Target, translation initiation factor IF-1 1 from Cupriavidus metallidurans: MAKEELIEFGGVVSEALPDNRYRVTLENGVEIWAYASGKMQKHRIRILAGDRVTLEMSPYDLTKGRINFRHKS

Starting antibody Fv, with heavy and light chains each numbered sequentially: VH: QVQLQESGPGLVKPSQTLSLTCSFSGFSSSPDLSQDGWIRQPSGKGLEWLAHILFDEILLYNPSLKSRLTISKDTSKNQVSLKITSVTAADTAVYFCAHTIKGVKGKLYWGQGTLVTVSS VL: DIQMTQSTSSLSASVGDRVTITCRASQSIDNDLNWYQQKPGKAVKLLIYYTNELASGVPSRFSGSGSGTDYTLTISSLQQEDFATYFCQQTYDPPPTFGQGTKLEIK

Backbone model:
Amino acid sequence: MAKEELIEFGGVVSEALPDNRYRVTLENGVEIWAYASGKMQKHRIRILAGDRVTLEMSPYDLTKGRINFRHKS
Amino acid sequence: QVQLQESGPGLVKPSQTLSLTCSFSGFSSSPDLSQDGWIRQPSGKGLEWLAHILFDEILLYNPSLKSRLTISKDTSKNQVSLKITSVTAADTAVYFCAHTIKGVKGKLYWGQGTLVTVSS
Amino acid sequence: DIQMTQSTSSLSASVGDRVTITCRASQSIDNDLNWYQQKPGKAVKLLIYYTNELASGVPSRFSGSGSGTDYTLTISSLQQEDFATYFCQQTYDPPPTFGQGTKLEIK
């Protein structure tokens, strides 16, 4: 996801998967598959089930989200 | 059961406006992640993305065709429409509509397509 | 626009064969690569998203791999129902673009 204005959503991680992948449940109950952004992987931000996250999605491809922020709560 | 059905004119003369309608049914009211769009396939060729409506409000067009395309949605009828102005033989293709309810597991639903031929 | 090339337009294979279909992008697309299956008279089906993630309900004999500009779809043991046309699509940079397709036919 590179050049278009991305759409942001908040959610809660329901499951951590191998290779920095996750299932995230959005506020409306929709579960989305997501991967951690390269920035988050570079800074080694650990994401666990139950964490609140912000993710971005391309308006051209709703098959996946990219987690760009983990909230501390 | 989710169903999408394209409706179009079949035959359109050059320089006219091509109008297409997609009707969809069999799923709950449009969620926050809905996306409605049009893709075409000329005979024996690859698929070409044309346009999307996101969340009933954000309109996105293929830049190479943008000046000729208009996408619109009537949410009360569960219908999405596409117009292509000034058509030529190059616009002859099978036209597909597509709709996604959720992007998480690749729940992208396509219609079966409708052939539009541009010919004198 | 990013060009997607499927160098093979048609493949012949038998049930049980392992089949590989390739796709090349004109620039790096950072794994934003989907695979679709198209059969005549049927809705197009998403098979794989994000290079290697199987879409819901897709059999495990389908797999994807690749990075940068080079991507592959593999069917590990071809079934009768797998004879179809397969398209790759990039969603990295608008407009999203598709390969021309690879038709998989019965030998």

All structures here, and all judgments of whether a change strengthens, weakens or preserves binding, are computed rather than measured.

## Trial 1

What is the verdict on light P94Y?

Prediction: Detrimental, so the starting design remains the baseline. Light Pro94 in CDR-L3 rests against target Tyr60, and with tyrosine there the complex cannot be modelled reliably. The site may need proline's compact, rigid ring.

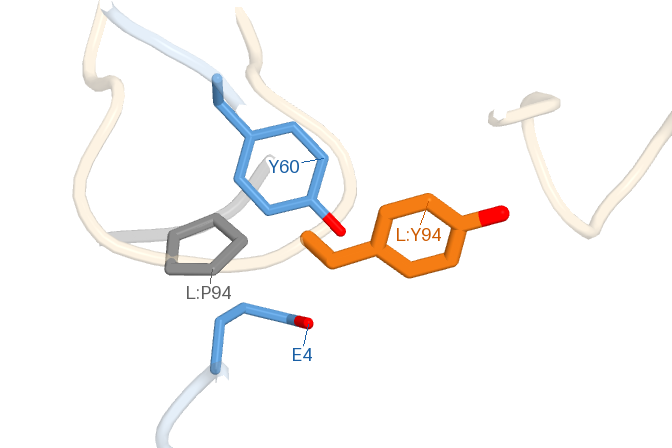
Light P94Y near target Glu4 and Tyr60, with the old side chain gray, the new one orange and target residues blue. Only one of the repeated predictions is pictured each time, with dashes for its possible hydrogen bonds; the text goes by what most predictions agree on, which may be fewer bonds.

## Trial 2

True or false: heavy T100E would boost affinity?

Prediction: False; affinity goes down, and the baseline stands. Heavy Thr100 in CDR-H3 grazes target Leu62, while the variant has no dependable placement. A longer, charged side chain probably sits poorly beside that hydrophobic residue.

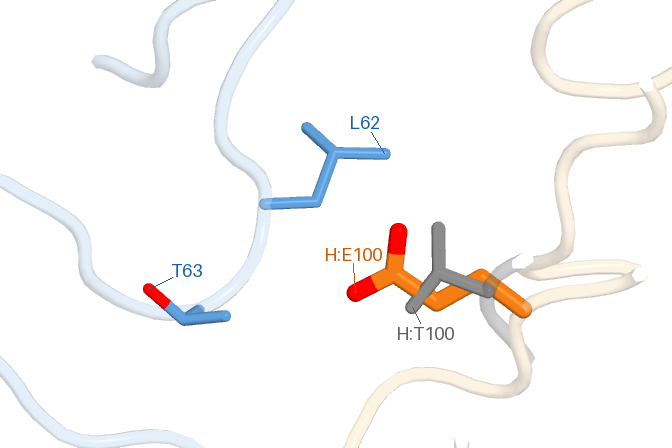
Heavy T100E near target Leu62 and Thr63.

## Trial 3

Would light N34Y hurt how the binder sticks?

Prediction: Yes, it is expected to hurt, so asparagine stays. Light Asn34 in CDR-L1 lies at the edge of target Asp61 and Thr63. Tyrosine leaves the binding mode uncertain, perhaps because its ring lacks room.

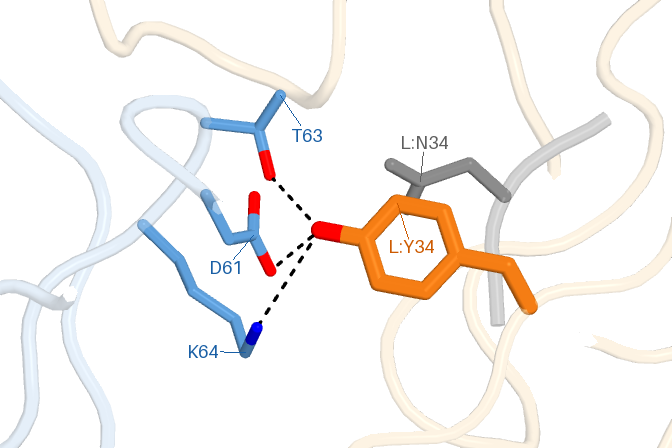
Light N34Y near target Asp61, Thr63 and Lys64.

## Trial 4

Does heavy K105G help or hurt?

Prediction: It helps, and joins the baseline. Heavy Lys105 in CDR-H3 has no lasting target contact, and glycine only brushes target Thr63. The contacts explain little, though shedding bulk or charge may let the loop settle.

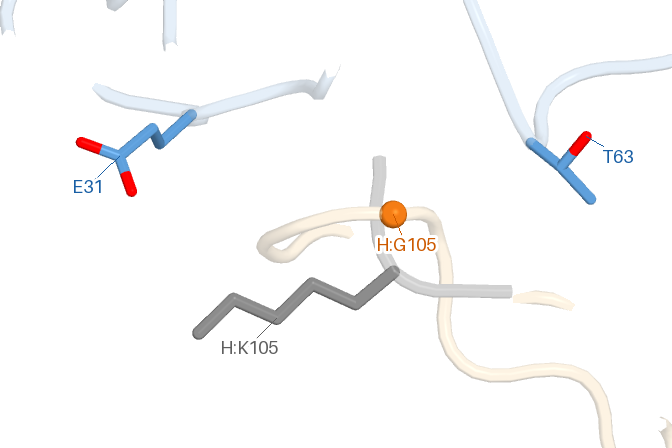
Heavy K105G near target Glu31 and Thr63.

## Trial 5

Does the light T91V variant enhance binding?

Prediction: No, it reduces binding and is dropped. Light Thr91 in CDR-L3 sits against target Asp61 and hydrogen-bonds to it and to target Lys64. Valine is similar in size yet yields no trustworthy complex, suggesting that the missing hydroxyl matters.

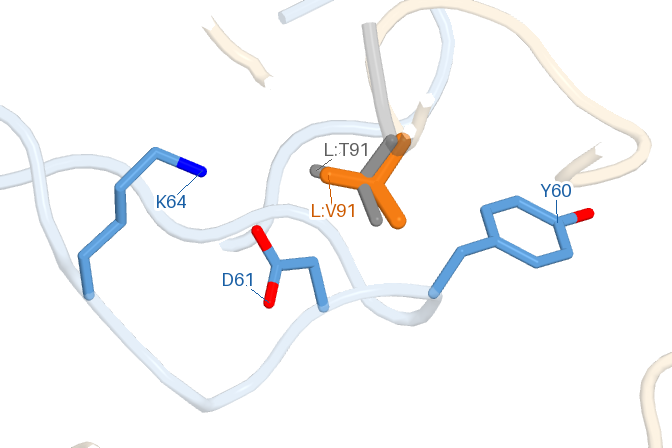
Light T91V near target Tyr60, Asp61 and Lys64.

## Trial 6

What is the verdict on heavy D32G, G103V and V104A together with light Y92H?

Prediction: Beneficial, and all four enter the baseline. Heavy Gly32 in CDR-H1 grazes target Asn28, where aspartate had no stable contact. In CDR-H3, heavy Val103 keeps only a faint touch on target Glu31, while heavy Ala104 trades valine's packing and backbone hydrogen bond with that glutamate for glancing contacts.

Light His92 gives up tyrosine's packing on target Met1 and backbone bond with target Ala2, and light Asp32 loses its bond to the Met1 backbone. These mostly thinner contacts do not explain the gain, and no single change can be credited.

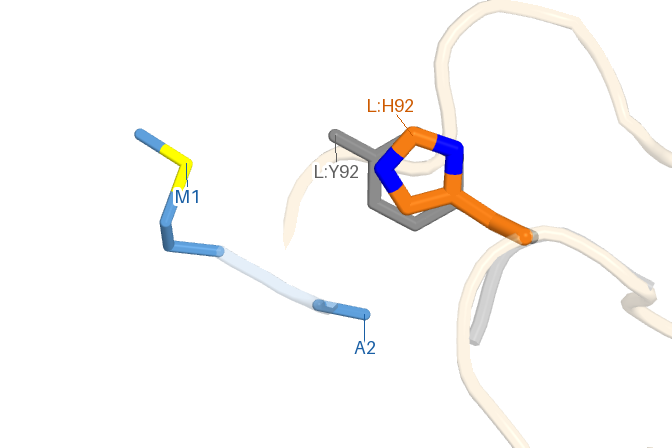
Light Y92H near target Met1 and Ala2.

## Trial 7

True or false: heavy L60M would raise affinity?

Prediction: False; affinity falls sharply, so leucine stays. Both side chains at this CDR-H2 position lie against target Pro59 and Tyr60, and heavy Lys102 even gains contact with target Lys64. The contacts leave the loss unexplained, although branched leucine may fit more snugly than flexible methionine.

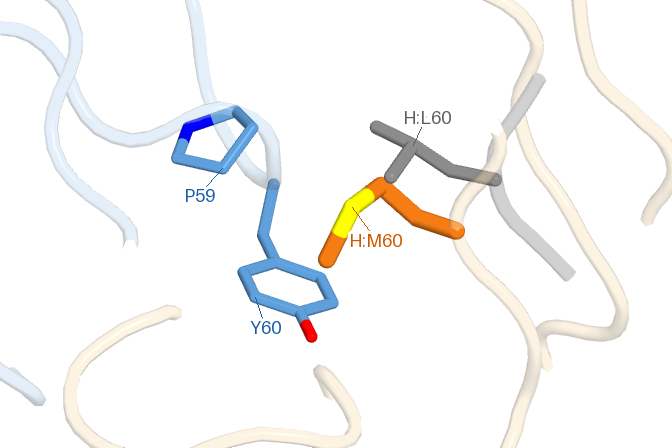
Heavy L60M near target Pro59 and Tyr60.

## Trial 8

Would light D32S hurt the binder's grip?

Prediction: Yes, badly, and the baseline holds. Light Asp32 in CDR-L1 forms a salt bridge with target Lys64, which short, neutral serine hardly reaches. Losing the charge pair is the likely cost.

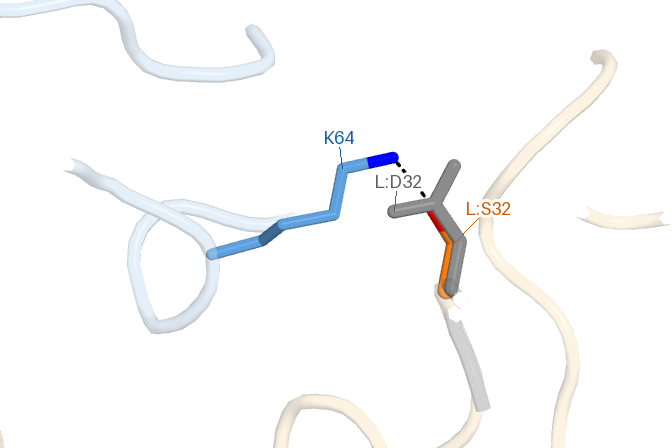
Light D32S near target Lys64, with the old binder overlaid on the new pose.

## Trial 9

Does combining heavy L33R, L60G and T100D with light P96T help or hurt?

Prediction: It hurts greatly, and none is kept. In the baseline, heavy Leu33 meets target Phe9, Leu26 and Val30, heavy Leu60 covers target Pro59 and Tyr60, and light Pro96 also meets that tyrosine. Heavy Thr100 has no consistent contact. The variant cannot be placed with confidence. Lost hydrophobic packing is a plausible cause, but the blame cannot be divided.

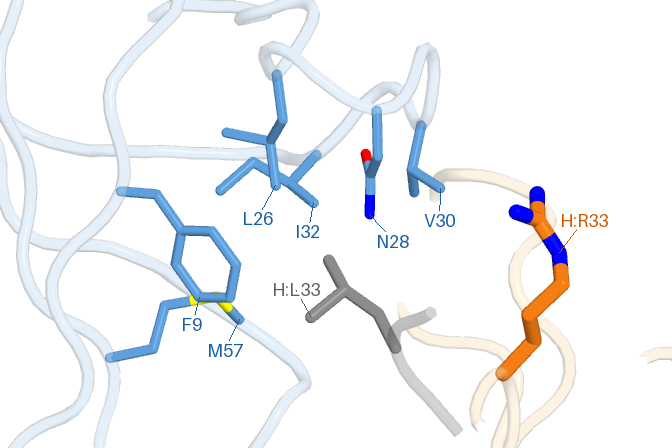
Heavy L33R near target Phe9, Leu26 and Val30, with the variant overlaid on the earlier pose.

## Trial 10

Does the heavy K102V variant enhance binding?

Prediction: Yes, it does, and becomes the baseline. Heavy Lys102 in CDR-H3 lies along target Ile32, Leu62 and Thr63, hydrogen-bonding to the Leu62 backbone. Valine instead nestles against target Met57 and Leu62, while heavy Ala104 gains packing with target Ile32. This greasy patch probably prefers a compact nonpolar group to a charge.

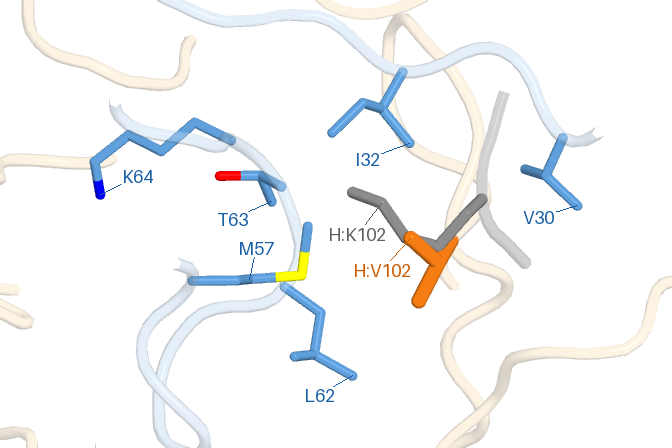
Heavy K102V near target Ile32, Met57 and Leu62.

## Trial 11

What is the verdict on light Y50N?

Prediction: Strongly detrimental, so tyrosine stays. Light Tyr50 in CDR-L2 spans target Arg21, Trp33, Tyr35 and Lys64. Asparagine reaches only the lysine, adding a hydrogen bond, and light Tyr49 loses target Trp33. New contacts elsewhere, including heavy Phe55 with target Phe9, apparently cannot replace the broad ring.

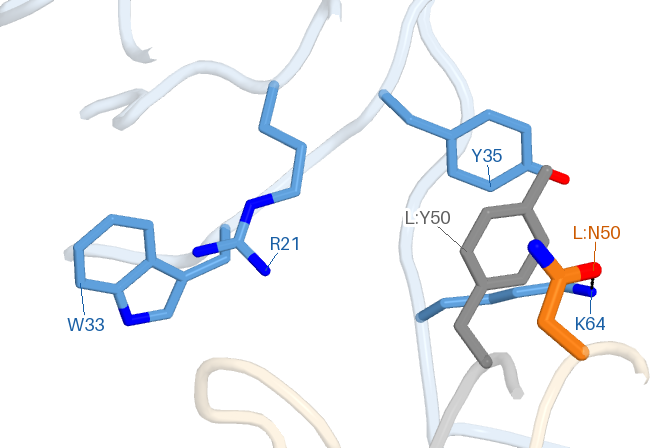
Light Y50N near target Arg21, Trp33, Tyr35 and Lys64.

## Trial 12

True or false: heavy V103G would boost affinity?

Prediction: False; affinity stays about level, and the baseline keeps valine. Either residue merely skims target Val30, Glu31 and Ile32, though with glycine heavy Ala104 stops packing against that isoleucine. This reversal suggests that heavy Val103 contributes little here.

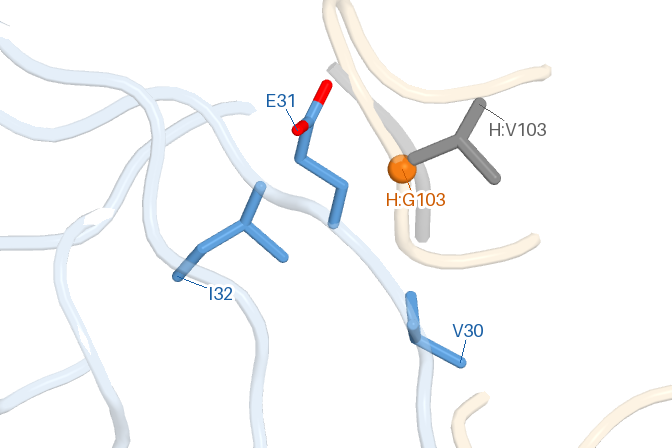
Heavy V103G near target Val30, Glu31 and Ile32.

## Trial 13

Would light H92Y hurt how the binder sticks?

Prediction: No, it should actually help, and it is carried forward. Histidine only brushes target Met1 and Ala2. Tyrosine restores the backbone-to-backbone hydrogen bond with Ala2, and light Asp32 again bonds to the Met1 backbone. The larger ring may help align the target's N-terminus, implying that trial 6 gained despite light Y92H.

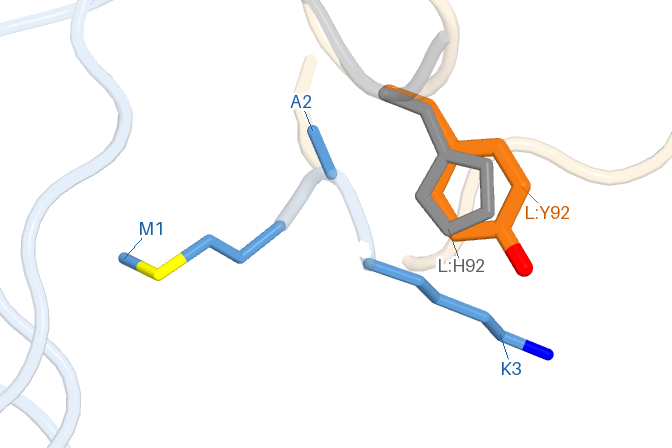
Light H92Y near target Met1, Ala2 and Lys3.

## Trial 14

Does heavy L33Y help or hurt?

Prediction: Neither, so leucine remains. Heavy Leu33 in CDR-H1 contacts target Phe9, and tyrosine extends to target Leu26 and Asn28 as well. The patch seems to accommodate a ring without rewarding the extra contact.

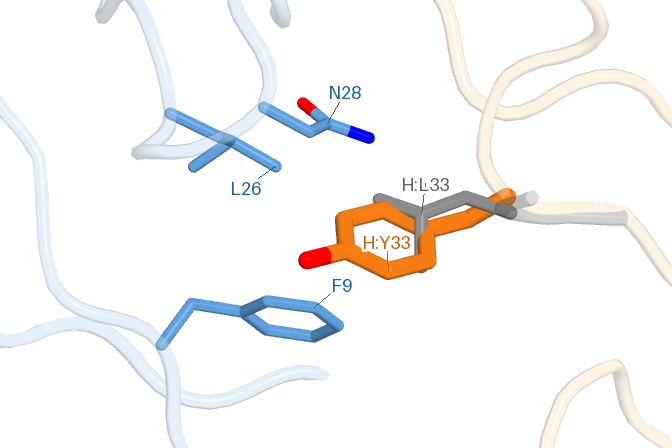
Heavy L33Y near target Phe9, Leu26 and Asn28.

## Trial 15

Does the light T91N variant enhance binding?

Prediction: No, it greatly reduces binding and is set aside. Asparagine keeps threonine's hydrogen bond and packing with target Asp61. However, light Asp32 now lies close to that like charge and loses its bond to target Met1, while nearby packing shifts. The position seems to need threonine's shape as well as its polarity.

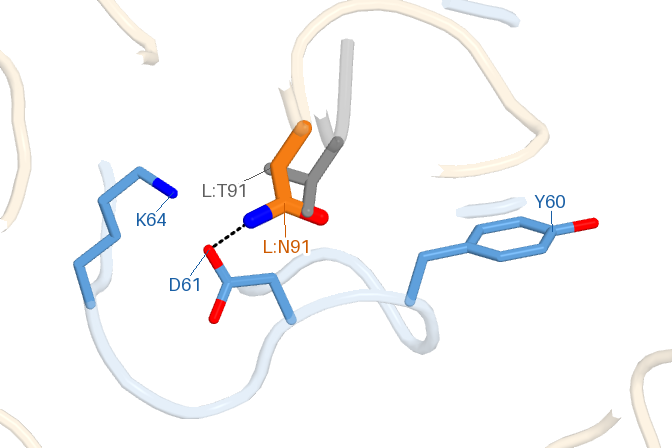
Light T91N near target Tyr60, Asp61 and Lys64.

## Trial 16

What is the verdict on heavy L60F with light Y50W, N52S and P94D?

Prediction: Highly detrimental, leaving the baseline unchanged. Heavy Leu60 and light Pro94 both adjoin target Tyr60, light Tyr50 covers the patch around target Trp33, and light Asn52 hydrogen-bonds to target Arg21. No reliable arrangement emerges for the variant. Larger rings, a shorter polar group or the new charge could each be responsible.

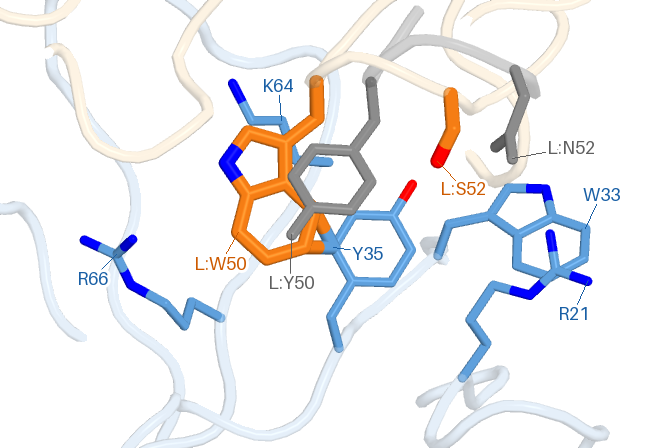
Light Y50W and N52S near target Arg21, Trp33, Tyr35 and Lys64.

## Trial 17

True or false: light P94I would increase affinity?

Prediction: False; affinity drops steeply, so proline stays. Light Pro94 touches target Ala2 and Tyr60. Isoleucine keeps only the tyrosine, which gains hydrogen bonds from the light 92 and 94 backbones. Yet heavy Trp49 loses that same tyrosine, and light Asn52 loses its bond to target Arg21. Proline's rigidity may organize contacts beyond its own.

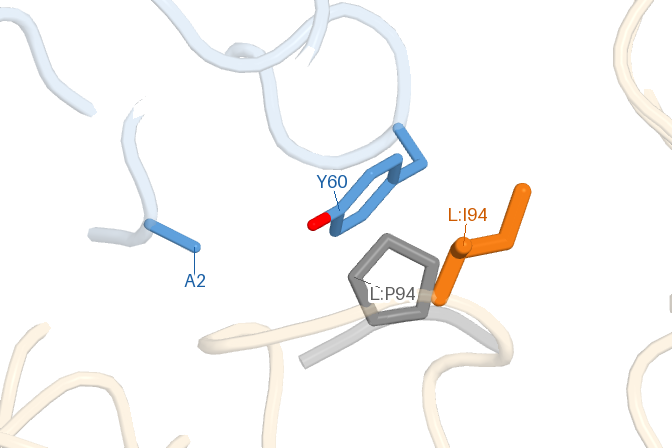
Light P94I near target Ala2 and Tyr60.

## Trial 18

Would light Y50V hurt the binder's hold?

Prediction: Yes, severely, and it is not kept. Valine retains contact with target Lys64 but loses tyrosine's reach to target Arg21, Trp33 and Tyr35. Small side chains, whether polar or nonpolar, appear unable to cover this aromatic and basic surface.

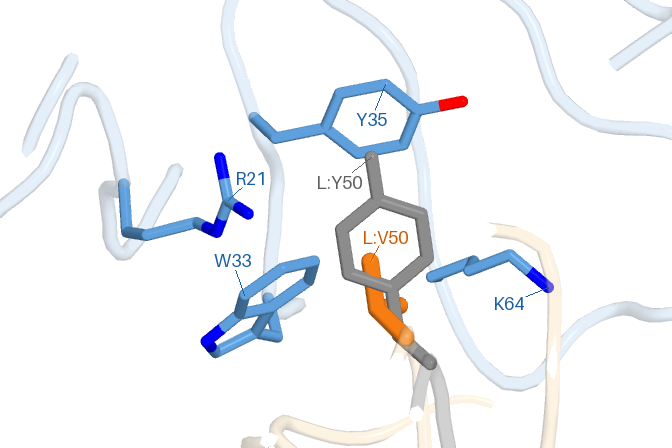
Light Y50V near target Arg21, Trp33, Tyr35 and Lys64.

## Which design comes out best?

The trial 13 design is predicted to bind far better than the start, with a confidently modelled interface. It carries heavy D32G, K102V, G103V, V104A and K105G, with the starting light chain.

Its sequence: VH: QVQLQESGPGLVKPSQTLSLTCSFSGFSSSPGLSQDGWIRQPSGKGLEWLAHILFDEILLYNPSLKSRLTISKDTSKNQVSLKITSVTAADTAVYFCAHTIVVAGGKLYWGQGTLVTVSS VL: DIQMTQSTSSLSASVGDRVTITCRASQSIDNDLNWYQQKPGKAVKLLIYYTNELASGVPSRFSGSGSGTDYTLTISSLQQEDFATYFCQQTYDPPPTFGQGTKLEIK

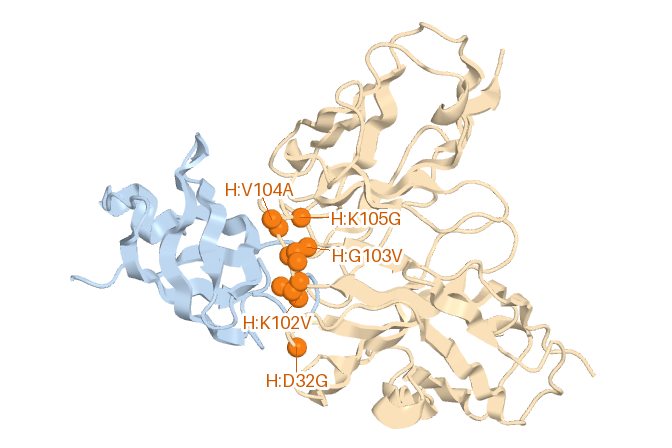
The whole final complex, with the target pale blue, the binder pale orange and side chains that differ from the start as orange spheres.

## What does this target want from a binder?

On the light chain, the predictions favor Tyr50 spread across the target's Trp33 patch, acidic Asp32 paired with target Lys64, small, hydroxyl-bearing Thr91 at target Asp61, and Tyr92 beside the target's N-terminus. Around target Tyr60 they favor rigid light Pro94 and branched heavy Leu60.

In heavy CDR-H3, they favor nonpolar Val102 against target Met57 and Leu62, and glycine over lysine at 105. Heavy 33 accepts leucine or tyrosine, and heavy 103 valine or glycine.

They argue against shrinking light Tyr50, neutralizing light Asp32, adding a large ring at light 34 or placing an acid at heavy 100. Even conservative changes at heavy 60 and light 91 are predicted to weaken binding.